Target, a thiamine pyrophosphate (TPP) enzyme N-terminal TPP-binding domain-containing protein from the Terrabacteria group: MQHANFHQQTTLAKGIFERGFTFVTGVPDSEFKTLITELEANELGKRYVLATREDNAVSLAVGAYLAGERPLVFMESSGIGNAVDVLTSLAITYEIPMVLFIAWAGYKGRDVVHHNAIGEPLKPLLDVLGIESIDVVLDEHDPNSLLDIIEKALELANAQSSPVAVLGIPKKFAEGDF

Starting design, a 75-residue minibinder: DDEEKFAELFKKLSKKHHPHPVDQLIEYFIQYYKIIADKDDDDDDDDDDDDGEYTDDEIIEKLVEALERLLERKK

A model of the two together, with the target as the first chain:
């Protein structure tokens, strides 16, 4: 016997907290506009902090983890360069799990000119740093597929005691057109 | 007594990980609590203070707990 109509729709922001994250920070990017709007809803306010630089976002996630949080950090892929120091000297060195949700600028060279230089080097850079990554296509019509991957990344981060990246491929750059 | 415990934990971590990165961990830990305390507590009549800040003693207590968790992770 079915009790009632379910509200089965979740937002990405709500789903992140439902899947085990307790703290979200990051740096704005066009791929995160909807996420940021959802995070700024009143009921989620203090569990989210917007940062101005990626190294500051990762630094705050380090502090949040020490305080008992389970952090997610969002940024554009070019922001990894700003965060290398804090990722290596603090997050990796002190074995601090966190999920880096990265919008993959320059994916397969299908971006604007100044973004394309980071596109192909992104994975090798993460590999050199020892940061495991999982790819996903950003599809606004199916947040649960993205949330499944983000949750898997949290499980890996906790198991490895280290940062894990989710590389979000903007849908406009994903294969299937040509 | 929390200050004595903090000094002991700091010394253990500094031997293992050098003092400068340990200072950075402490700085970012404190920064987190300052940001969260200031973020949004528009229902301030519940807590009877309106500054939203942690006292130094409260921050030290939380810091000791955090450092103990770090030291208890054996790898």

The site is a largely helical surface of the target. L66, A67, L90 and Y94 form a hydrophobic patch, flanked on one side by Y65 and E95 and on the other by F23 and the stretch from G45 to V49. The binder lays its second helix across this surface, while its third helix reaches target Y65, L66 and E95.

All structures and binding outcomes described here are computed predictions, not measurements. Each mutant is compared with its parent, the best design up to that point.

## Mutant L25→F

Predicted affinity for the target is reduced after L25→F. In the parent, this second-helix leucine rests against target L66, L90 and Y94. The mutant yields no reliable pose, so its contacts cannot be read, but a rigid ring may be too bulky here. Leucine stays.

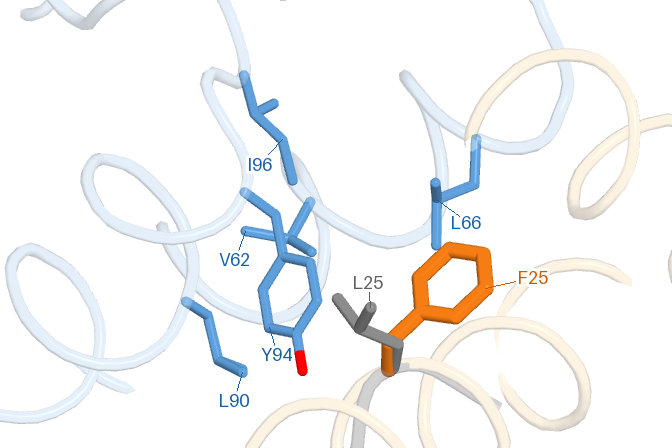
The L25→F mutant laid onto the parent's pose near target L66, L90 and Y94, with the old side chain in gray, the new one in orange and target residues in blue. These views use one predicted model apiece and draw its polar contacts as dashes; a bond that most other predictions lack is treated as absent in the text.

## Mutant Y28→S

In this binder, Y28→S is predicted to boost binding. The tyrosine, on the second helix, lies against target S59 and L90, whereas serine touches only S59. Binder L25 also loses L90, while binder H17 gains target T93. Removing the ring may let the helix settle more comfortably, even with less packing. This mutant becomes the parent.

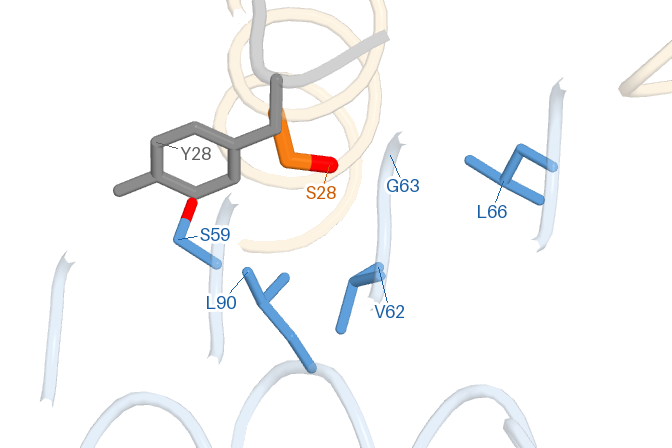
Y28→S beside target S59, G63 and L90.

## Mutant I60→T

The I60→T mutant has a predicted affinity similar to the parent's. Neither side chain at this third-helix position makes a lasting contact with the target, which probably explains why added polarity matters little. The swap is set aside.

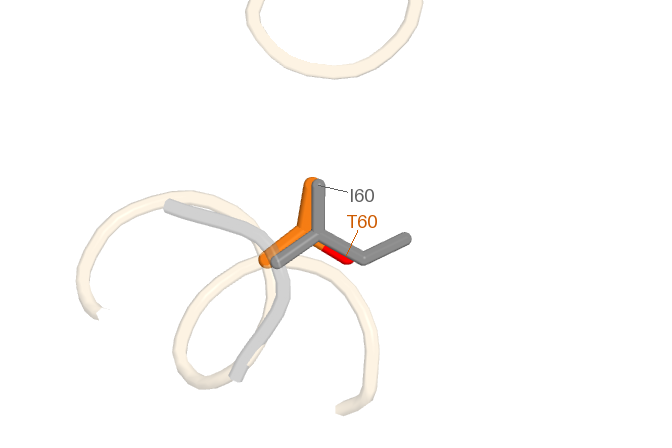
I60→T, with no target residue close enough to draw.

## Mutant L25→Y

With L25→Y, the binder is a weaker predicted hit than the parent. Tyrosine keeps the leucine's contacts with target L66 and Y94, and binder L13 also reaches Y94, so the contacts do not explain the decline. Taken with the phenylalanine result, it suggests that aromatic rings fit this position poorly. Leucine is retained.

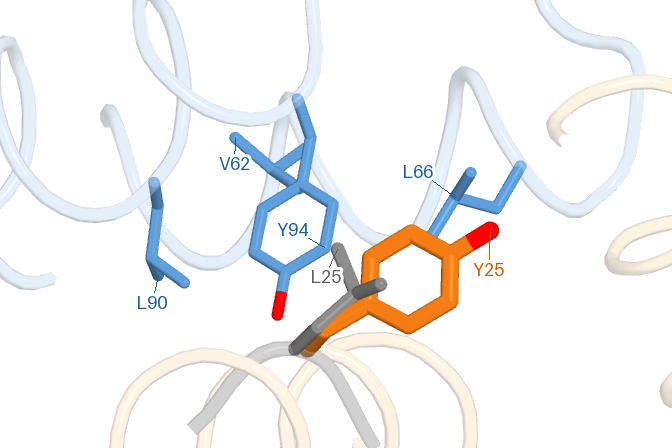
L25→Y among target V62, L66, L90 and Y94.

## Mutant D43→R

According to the prediction, D43→R makes the binder no better or worse at holding the target. The second-helix aspartate forms a salt bridge with target K46, while arginine finds no stable partner. This peripheral charge pair seems to contribute little, perhaps because water competes for it. The parent is unchanged.

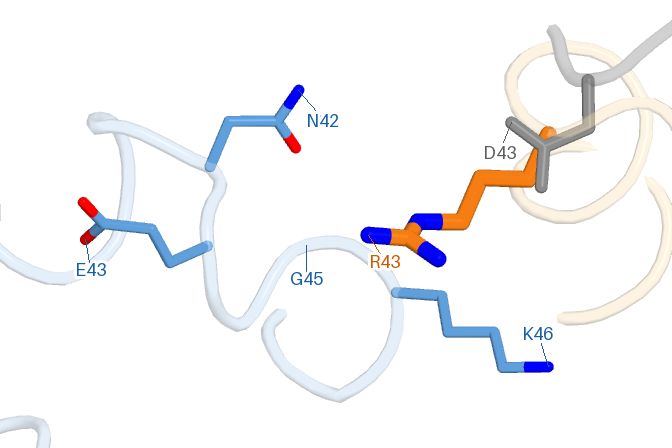
D43→R near target E43 and K46.

## Mutant F29→W

Set against the parent, F29→W shows inferior modelled binding. The phenylalanine extends from the second helix onto target L66 and A67. With tryptophan, the complex cannot be placed with confidence, possibly because the double ring overfills a close-fitting space. Phenylalanine is kept.

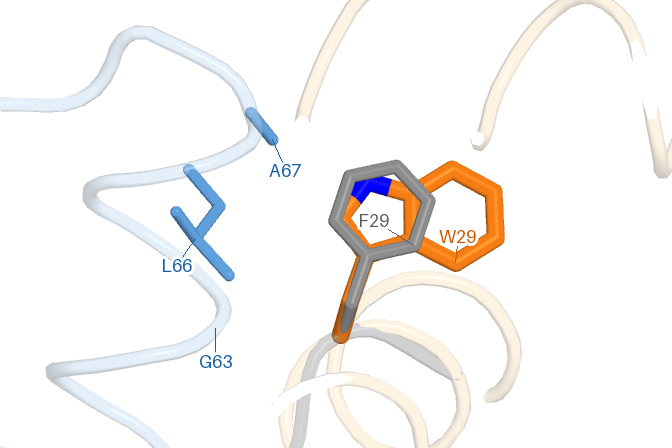
F29→W beside target G63, L66 and A67.

## Mutant D51→E

Computed affinity is unchanged after D51→E. The swap lengthens an acidic side chain in a binder loop, and neither form engages the target consistently. It is not carried forward.

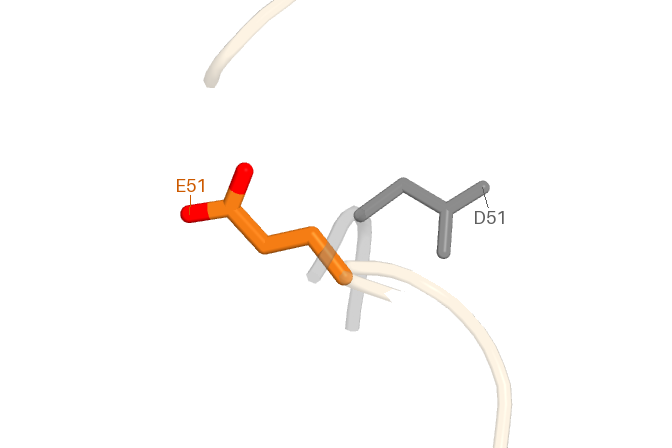
D51→E, with no target residue within drawing range.

## Mutant P21→T

P21→T is predicted to boost binding greatly. Proline, early in the second helix, only packs against target Y94, while threonine keeps that packing and adds a hydrogen bond to it. Binder S28 also gains a hydrogen bond to the backbone of target G63, although binder H17 leaves target T93. Threonine offers both a methyl group and a hydroxyl, which plausibly suits a tyrosine's nonpolar ring and polar tip. This mutant is the new parent.

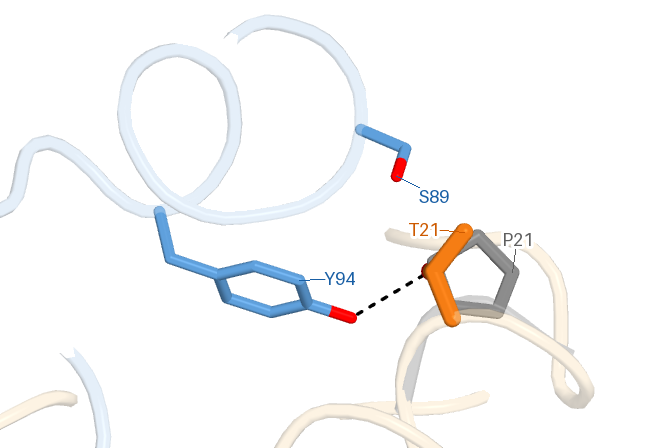
P21→T next to target S89 and Y94.

## Mutant L25→I/L70→R/R73→F

For L25→I/L70→R/R73→F, predicted affinity is far lower than the parent's. Isoleucine keeps target L66 and Y94 and adds L90. On the third helix, binder R73 had hydrogen-bonded to target Y65 and the backbone of Y94 and E95, and phenylalanine loses all of these. The new R70 takes over the backbone bonds but gives up the leucine's packing on target L66.

Binder R69 also loses its bond to the target L66 backbone, and binder S28 shifts its backbone bond from target G63 to S59. Disruption of the third helix's grip is a plausible cause, though no single swap can be blamed. None is kept.

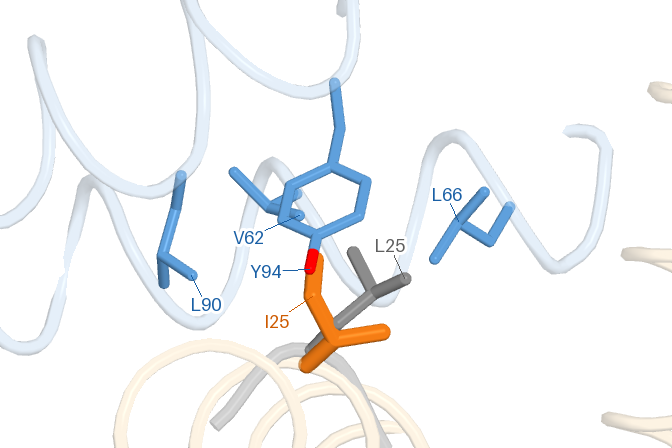
The L25→I swap among target V62, L66, L90 and Y94.

## Mutant F29→I/D40→W/R69→I

The binder with F29→I/D40→W/R69→I is a comparable hit to the parent in the prediction. I29 holds target L66 but loses A67, and I69 merely grazes L66 where arginine had bonded to its backbone. W40 lies against target K46, whereas the aspartate had no steady partner. Gains and losses may cancel, or each may be small. The parent stands.

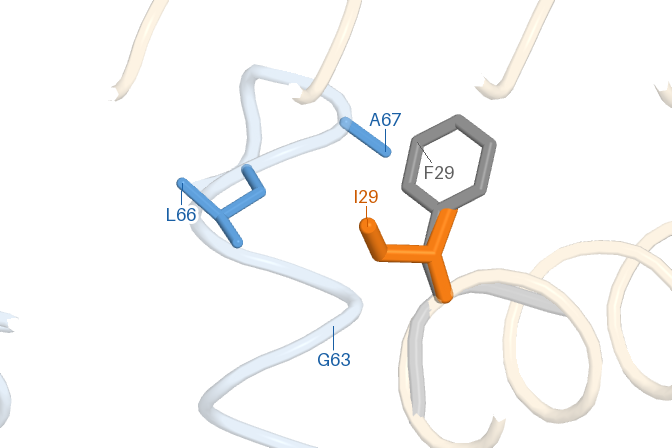
The F29→I swap beside target G63, L66 and A67.

## Mutant K39→N

K39→N is expected to leave the binder's hold on the target about the same. The second-helix lysine donates hydrogen bonds to the backbone of target G45 and Y48 and packs along K46 and V49. The shorter asparagine only brushes the latter pair. Elsewhere, binder Y32 loses target L60, while binder R73 gains a salt bridge with target E95, which may compensate. Lysine remains.

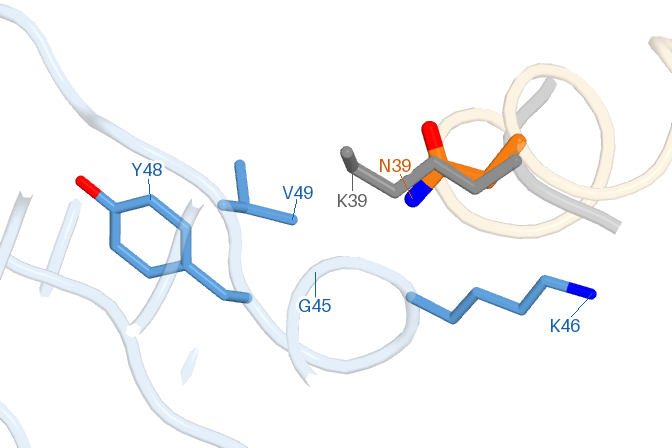
K39→N near target G45, K46, Y48 and V49.

## Mutant I36→M/D42→K/I60→T

Compared with the parent, I36→M/D42→K/I60→T shows superior predicted binding. On the second helix, I36 scarcely reaches target F23 and K46, while the longer, flexible methionine packs against F23 and R47. D42→K gives up a faint contact with target K46, T60 again makes no lasting contact, and binder Y33 loses target A67.

Methionine is an appealing explanation, especially as I60→T alone was neutral in an earlier parent, but its effect is not separated from the others. All three swaps pass into the new parent.

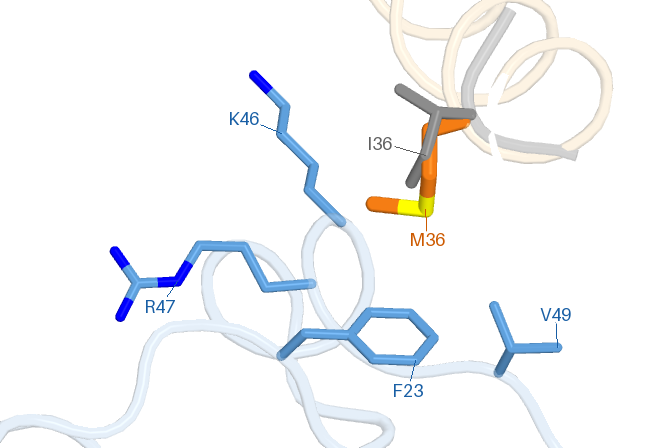
The I36→M swap near target F23, K46, R47 and V49.

## Mutant R73→K

Predicted affinity falls after R73→K. Arginine packs against target Y65 and E95 and hydrogen-bonds to Y65 and the backbone of Y94 and E95. Lysine retains only the bond to Y65. Since the charge is conserved, the difference probably lies in arginine's broad guanidinium group, which can serve several acceptors at once. Arginine stays.

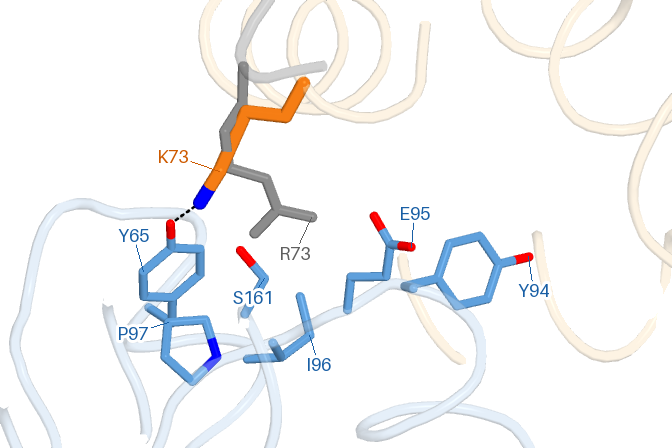
R73→K beside target Y65, Y94 and E95.

## Mutant M36→W/K39→V/A66→K

In the model, M36→W/K39→V/A66→K reduces binding sharply. Tryptophan keeps target F23 and R47 and adds V49, but valine loses the lysine's packing on target K46 and its backbone bonds to G45 and Y48. Binder K66, on the third helix, still touches target L66, while binder R69 loses its bond to that residue's backbone.

K39→N shed the same G45 and Y48 bonds without a clear cost, so their loss alone may not explain the drop. Crowding at binder position 36 or 66 is possible but unproven. The swaps are discarded.

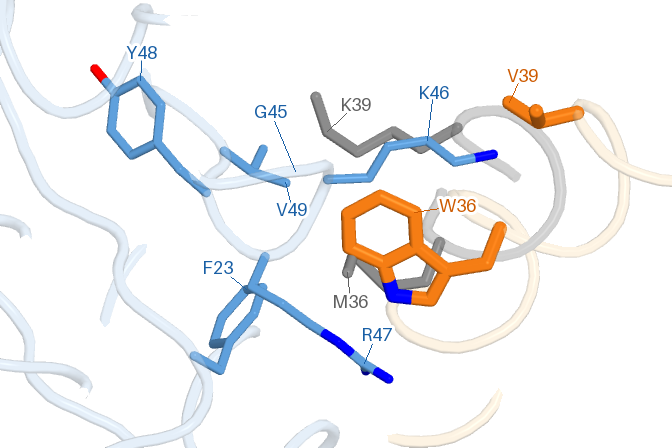
The M36→W/K39→V swaps near target F23 and residues G45 to V49.

## Mutant K11→A

The K11→A mutant is similar to the parent in predicted affinity. This first-helix position has no persistent target contact with either side chain, so the lost charge appears unimportant. The swap is not adopted.

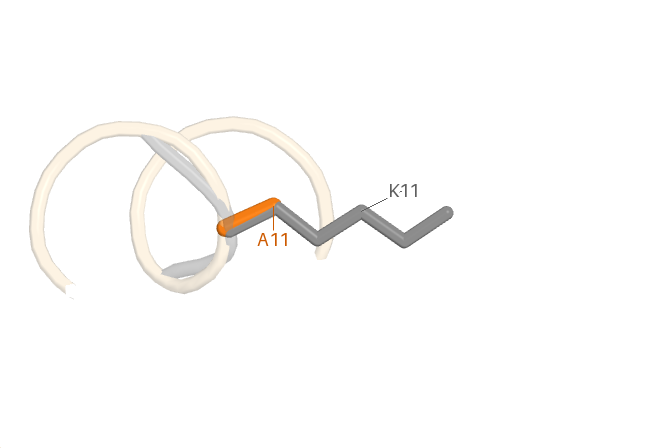
K11→A, with no target residue near enough to show.

## The final design and what the target favors

The best design overall carries P21→T/Y28→S/I36→M/D42→K/I60→T. Its interface is modelled with confidence, and it is predicted to bind far better than the starting design.

Final sequence: DDEEKFAELFKKLSKKHHPHTVDQLIESFIQYYKIMADKDDKDDDDDDDDDGEYTDDEITEKLVEALERLLERKK

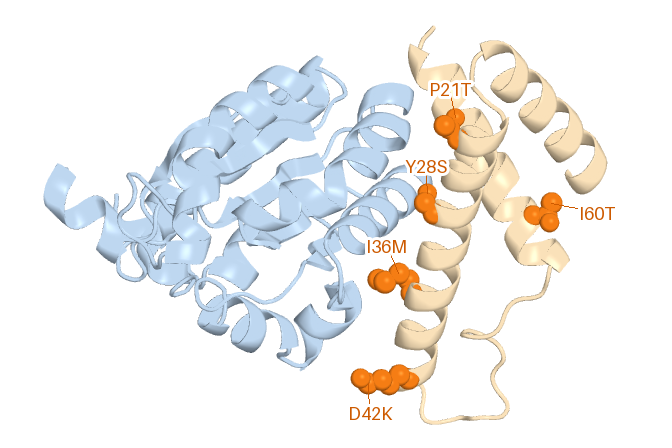
The whole final complex, with the target in pale blue, the binder in pale orange and side chains that differ from the start as orange spheres.

The predictions favor moderately sized hydrophobic side chains over target L66, A67 and Y94, supplied by binder L25, F29 and L70. Around these, they favor well-placed polar groups: threonine at binder position 21 to pack against and bond with target Y94, a small serine at 28 near the target G63 backbone, and arginine at 73 to span target Y65, Y94 and E95.

Methionine at binder position 36 appears to suit target F23 and R47, though it arrived with other swaps. Binder Y32, which covers target F23, G63, A64 and A67 and bonds to E69, is well connected but untested. Single swaps at binder positions 11, 39, 43, 51 and 60 make little predicted difference. The choices to avoid are aromatic rings at binder position 25, tyrosine at 28, tryptophan at 29, and replacements for R73 that give up its network of hydrogen bonds.